Engineer: The target is a STAS/SEC14 domain-containing protein from Hymenobacteraceae: MLAQEQSTVLQFGQASLRLVYDAKNGWIYGDWIGVHSLNSIQKGMNTLLEWIQQTGASKYLSDNTNIVGGWNTANEWLADVWTPLAVDAGMRYVAHVLAPGIFGQMSMEALEPQINNMVTLQLFDSIEDAQHWLSEQ

The starting binder is a nanobody, numbered sequentially along its chain: QVQLVESGGGLVQAGGTLKLSCAASGSISSLSLMAWYRQAPGKQRELVASISRKGSTLYADSVKGRFTISKDNAENTLYLRMNSLKPEDTAVYYCKALKIGKFGLSDYWGQGTQVTVSS

This is the structural model for those sequences.
């Protein structure tokens, strides 16, 4: 079943998530903007999971360049629930562009060891490097 | 290896309630995640709800607020309580278990139980 080019914006007050299925490169791009809560992360990740299931995409480009604050409260759910389901649906590679702020970086650093046995995850300071790496996977 | 057997399906009127069970042949306490999927005629199988070993859950948007997933480790059984049923919930419901091991992820499926919701 072929996936079609698709783009959507999920709005959570002042925060948002833009999801893009990049059919040419074969990855899903997530642009996380603003301050996210456990609820907004779960809603955004649920939509991402539906896209992985529909497209069979093995590659996810997670962009935290515009995220504000940390999201460590979501890490147990991401590791125990979301990531196993995403891997079961076909996800294999995650390129993550780090947040500029320390709390976002700490949230990712706490998550990484909990999911490294399930996905091939690489962290980047720039989206260009992340895109290049992901294209070679 | 884990065998999964679903039960509790049937015919129910819209607005009604059903409780599905999935009995496992062995201990479910070591499984990384258990889930319910469903497949309506002519559609892809879709995730309905999941529960992790520690009890954290995920629900599909279409069932959130109406369905509750739970498990009983002592009875090695997964449950799905379905309230406020709608005709679009009509499907075969499948139990699935995931185990994350040293060599990757293993999955186990039940054979399914039919749920039919009449208008």

Where does it sit?

Analyst: On a mostly helical surface. The target offers nonpolar L49, W77, V81, P84, L85 and V87, polar N46, and acidic E50, E76, D80 and D88, with N117 and M118 in a loop. Every structure and outcome here comes from prediction, with no binding measured.

Engineer: The first trial is S52K/L58H/I100T. In CDR2, S52 rests against target D80, and L58 against target N46, W77, V81 and L85. In CDR3, I100 touches target P84 and M118. Any binding benefit?

Analyst: None. It's a large predicted liability, and the nanobody has no reliable placement. Making two nonpolar contact residues polar could be responsible, as could lysine's bulk. The starting sequence remains the working design.

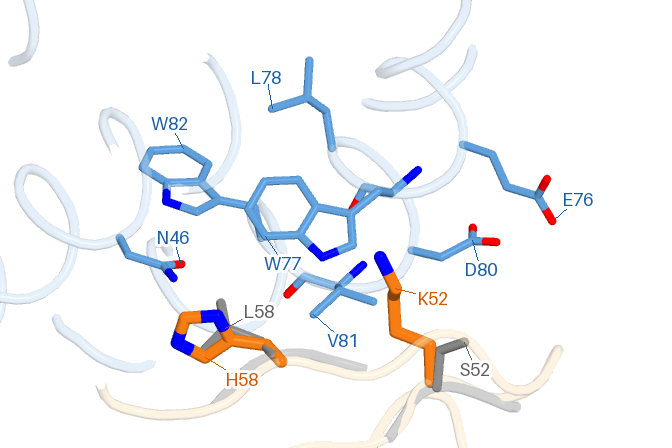
L58H and S52K overlaid on the earlier pose near target N46, W77, D80 and V81, with old side chains gray, new ones orange and target residues blue. These views use one predicted model apiece and draw its polar contacts as dashes; the discussion ignores those that don't recur across predictions.

Engineer: Take L31I/S32A/D107S. In CDR1, L31 has no steady contact and S32 grazes target D80. In CDR3, D107 lies near target D88, another acid. What is the expected affinity change?

Analyst: An increase, and this becomes the working design. Neither I31 nor A32 makes steady contact, and S107 only brushes target D88. Relief of charge repulsion is the likeliest explanation, though the three changes aren't tested separately.

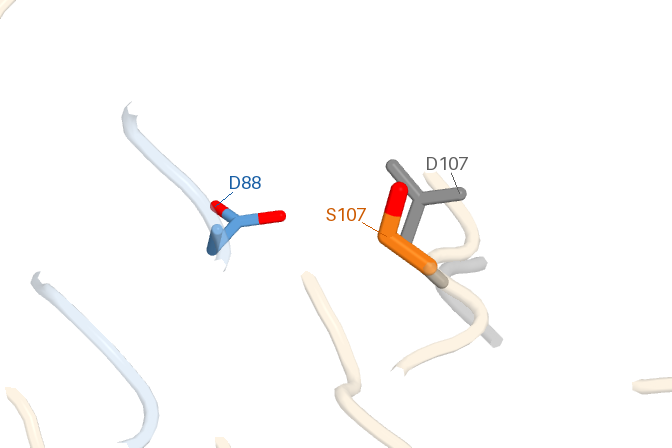
D107S beside target D88.

Engineer: Is S107M, replacing that serine at the edge of target D88, predicted to bind more strongly?

Analyst: No, it appears to bind far more weakly, so S107 stays. Methionine also just brushes target D88, so the contacts don't explain the drop. Being uncharged is apparently not enough here.

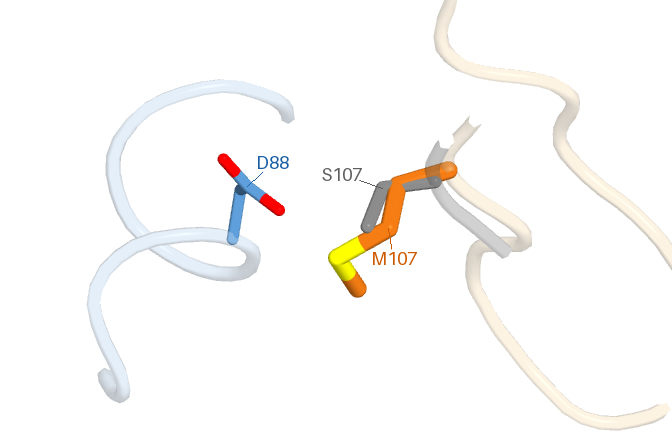
S107M beside target D88.

Engineer: Suppose I'm deciding whether to order S50H. The CDR2 serine sits against target L85. Better or worse than the working design?

Analyst: Much worse; predicted binding drops. Histidine still touches target L85, but the nanobody shifts. Binder A32, S52 and K54 gain contacts with target P84, D80 and E76, respectively. Meanwhile, L33 loses target V81, and both T57's backbone hydrogen bond and L58's packing with target W77 disappear. The ring probably needs more room than this spot offers.

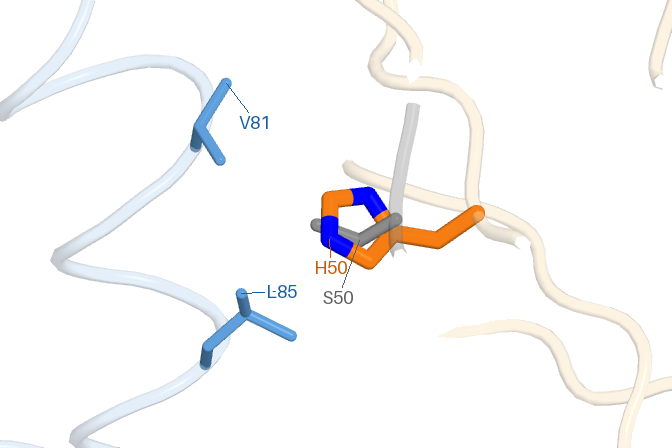
S50H near target V81 and L85.

Engineer: In CDR2, K54 forms salt bridges with target E76 and D80, and L58 lies against target N46, W77 and V81. In CDR3, L98 meets target P84 and D88. With K54R/L58P/L98M, would the binder hold on more firmly?

Analyst: No, far less firmly in the prediction, with no trustworthy pose. Proline is a natural suspect, since it constrains the backbone and lacks leucine's reach, but this trial can't separate the changes.

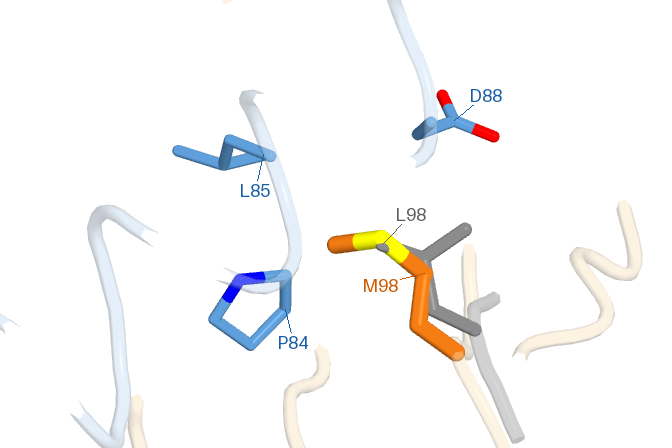
L98M near target P84, L85 and D88.

Engineer: Does K54R alone, at the lysine paired with target E76 and D80, push affinity up or down?

Analyst: Neither direction, the prediction suggests. Arginine keeps both salt bridges and adds packing against target E76. Either positive side chain seems to suit these acids, which points to L58P or L98M in the previous trial. The working design keeps K54.

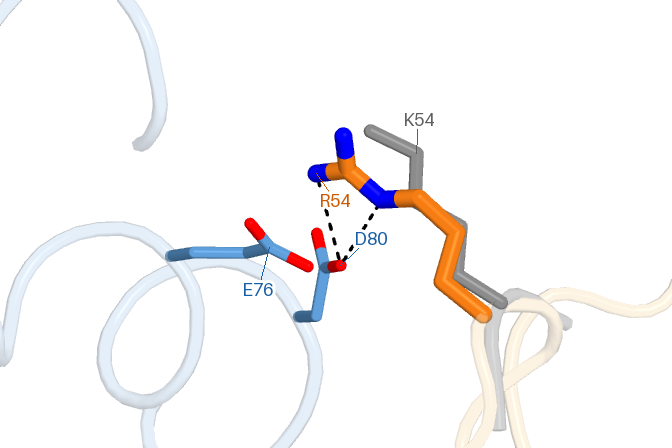
K54R facing target E76 and D80.

Engineer: Consider K54R/L98I/L105K. Besides the lysine at the acid pair, this replaces two CDR3 leucines: L98 on target P84 and D88, and L105 on target P84, V87 and D88. Any benefit?

Analyst: None; the predicted cost is large. R54 keeps its salt bridges, but I98 touches only target D88 and K105 makes no steady contact. Binder S107 gains a hydrogen bond to target D88. Since K54R is neutral alone, lost leucine packing is the probable cause. A lysine near an acid doesn't guarantee a salt bridge.

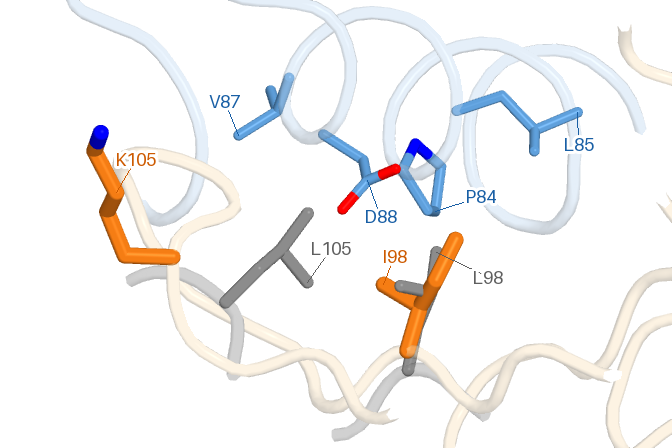
L98I and L105K near target P84, V87 and D88.

Engineer: What affinity change is expected for L58Y, at the leucine lying against target N46, W77 and V81?

Analyst: A large decrease. Tyrosine touches target N46 and L85 but loses W77 and V81. I infer that its long, flat ring can't settle where the compact, branched leucine does.

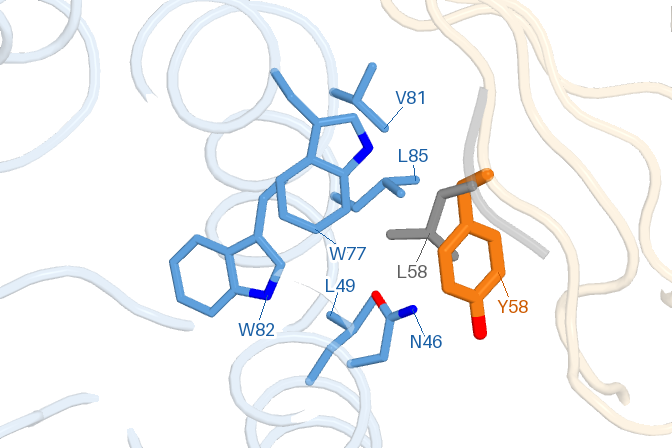
L58Y among target N46, W77, V81 and L85.

Engineer: L98S shortens the CDR3 leucine that covers target P84 and D88. Is it predicted to bind more strongly?

Analyst: No, far more weakly, and no dependable pose emerges. This single change isolates L98's importance. A small polar serine presumably can't replace its nonpolar packing against the target's proline ring.

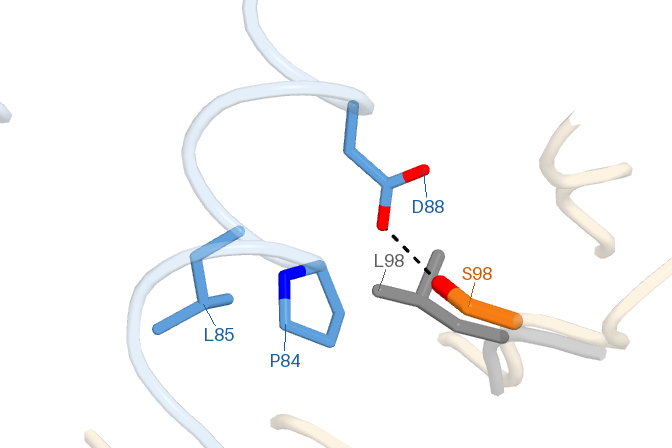
L98S near target P84, L85 and D88.

Engineer: Say I'm weighing L33Y/K54Y/L58T. L33 in CDR1 rests on target V81 and L85, K54 pairs with target E76 and D80, and L58 meets target N46, W77 and V81. Better or worse?

Analyst: Much worse by prediction, with the binder's position left uncertain. The variant adds bulk at 33, removes the charge at 54 and shrinks 58. Any of these could undermine the fit, and the working design stands.

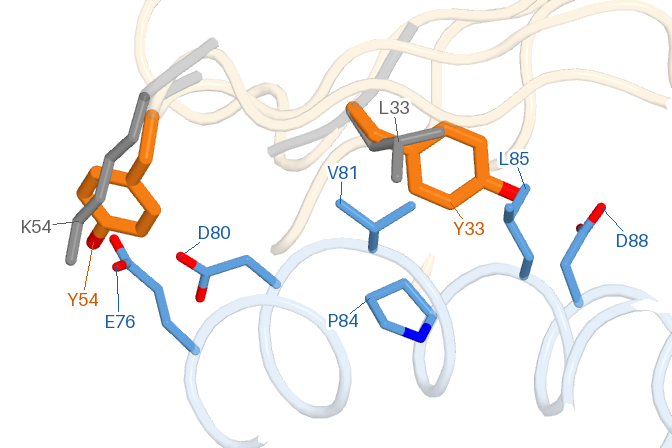
L33Y and K54Y overlaid on the earlier pose near target E76, D80, V81 and L85.

Engineer: In the working design, CDR3's I100 only skims target N117 and M118. Would I100L give a firmer hold?

Analyst: No, the modelled hold is about as firm as before. Leucine skims the same two residues. With so little contact, moving the side chain's branch probably matters little. I100 stays.

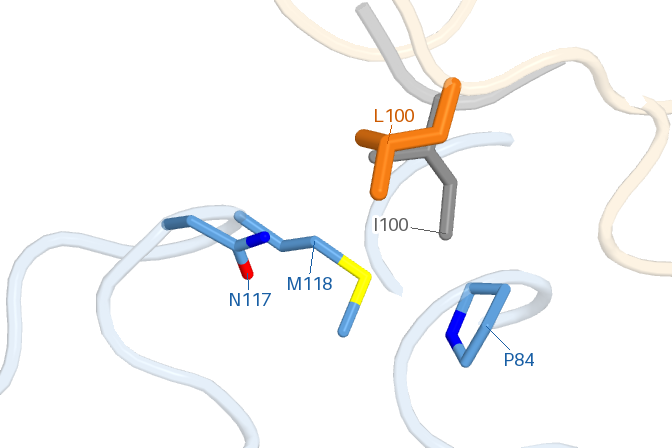
I100L near target P84, N117 and M118.

Engineer: What's your view of S52L/K54R/K96R? S52 sits against target D80, K54 pairs with target E76 and D80, and K96 in CDR3 forms a salt bridge with target D88. Up or down?

Analyst: Sharply down in the prediction, without a credible pose. K54R is tolerated alone, so suspicion falls on the others. Leucine may crowd target D80, as lysine may have in the first trial, or arginine may fit poorly at 96 despite keeping the charge.

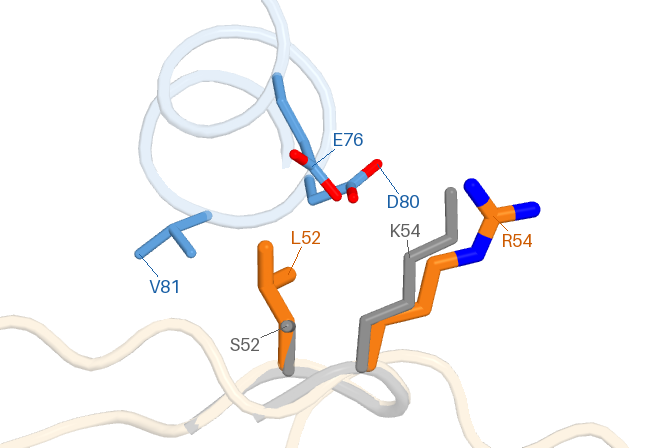
K54R and S52L overlaid on the earlier pose near target E76, D80 and V81.

Engineer: Then there's L33V/S50T/L105S. L33 touches target V81 and L85, S50 touches target L85, and L105 covers target P84, V87 and D88. Any binding benefit?

Analyst: None. It's a heavy predicted liability. V33 touches target P84 instead, while T50 stays on target L85. S105 keeps only target D88, now with a hydrogen bond. Binder S107 also bonds to that acid, and I100 gains target P84 as L98 loses it. The new hydrogen bonds probably can't repay the lost nonpolar packing, though no single change can be blamed.

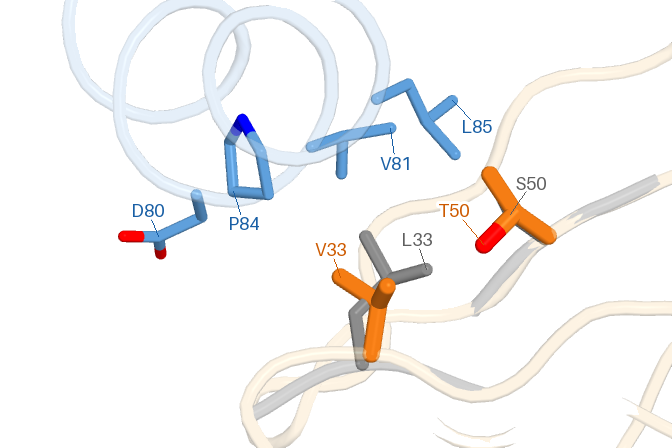
L33V and S50T near target V81, P84 and L85.

Engineer: S56 in CDR2 makes only glancing contact with target V81. What is the expected affinity change for S56N?

Analyst: An increase, and N56 joins the working design. Asparagine forms hydrogen bonds with target E76 and D80. Binder S52 also gains a hydrogen bond to target D80, and K54 packs against that acid. The amide likely reaches farther than serine's hydroxyl, donating to both acids without bringing negative charge.

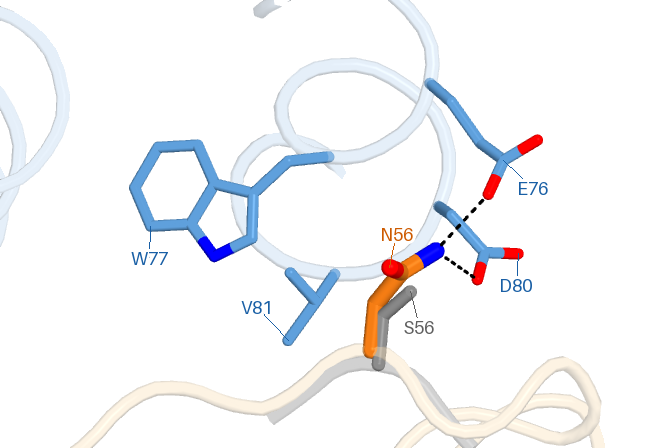
S56N near target E76, D80 and V81.

Engineer: Consider N56D/T57S/L58I, all in CDR2. N56 bonds to target E76 and D80, and T57 makes a backbone hydrogen bond with target W77. L58 now contacts target N46, L49, W77, V81 and L85. Is this predicted to bind more strongly?

Analyst: No, it appears to bind far more weakly, and no convincing pose remains. Aspartate would replace a hydrogen bond donor with a negative charge facing two acids, a plausible cause. Isoleucine's different branching or T57S may contribute too.

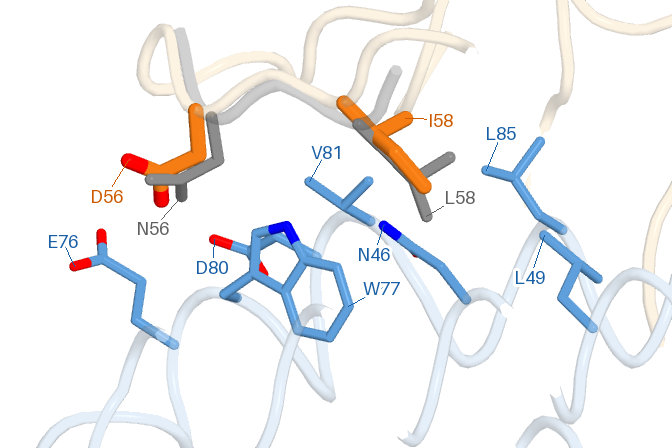
L58I and N56D near target N46, E76, W77, D80 and V81.

Engineer: Which design comes out best?

Analyst: The one carrying L31I/S32A/S56N/D107S. It has a confidently modelled interface and is predicted to bind far better than the start: QVQLVESGGGLVQAGGTLKLSCAASGSISSIALMAWYRQAPGKQRELVASISRKGNTLYADSVKGRFTISKDNAENTLYLRMNSLKPEDTAVYYCKALKIGKFGLSSYWGQGTQVTVSS

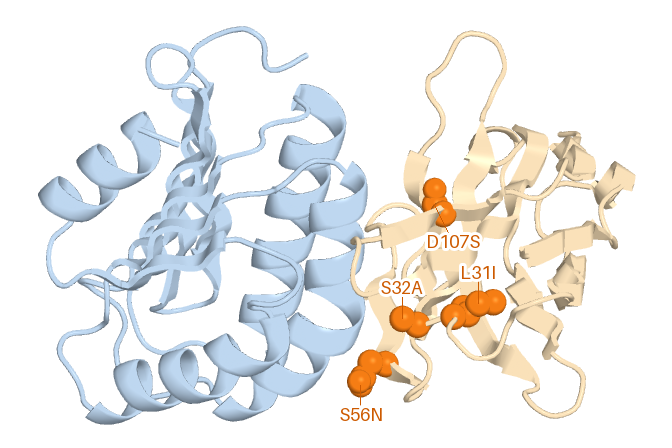
The final complex, with the target pale blue, the binder pale orange and the side chains that differ from the start as orange spheres.

Engineer: So what does this target want from a binder?

Analyst: The predictions favor leucines over its nonpolar surface. Binder L58 covers target L49, W77, V81 and L85, and L98 covers target P84; a single substitution at either is very costly. L33 and L105 extend that packing, though they are only changed in combinations. Binder position 50, against target L85, seems to need a small side chain.

Around the acids, they favor donors and positive charge: binder S52 at target D80, N56 and a lysine or arginine at 54 by target E76 and D80, and K96 at target D88. Backbone hydrogen bonds from binder T57 and Y59 to target W77 and N46 complete the fit. At binder position 107, serine fares better than methionine and probably aspartate, while 100 accepts isoleucine or leucine.

The predictions argue against rings at binder positions 50 and 58, against trading leucine packing for polar contacts and, more tentatively, against acids facing the target's acids. One such pairing remains untested, framework D61 near target E50.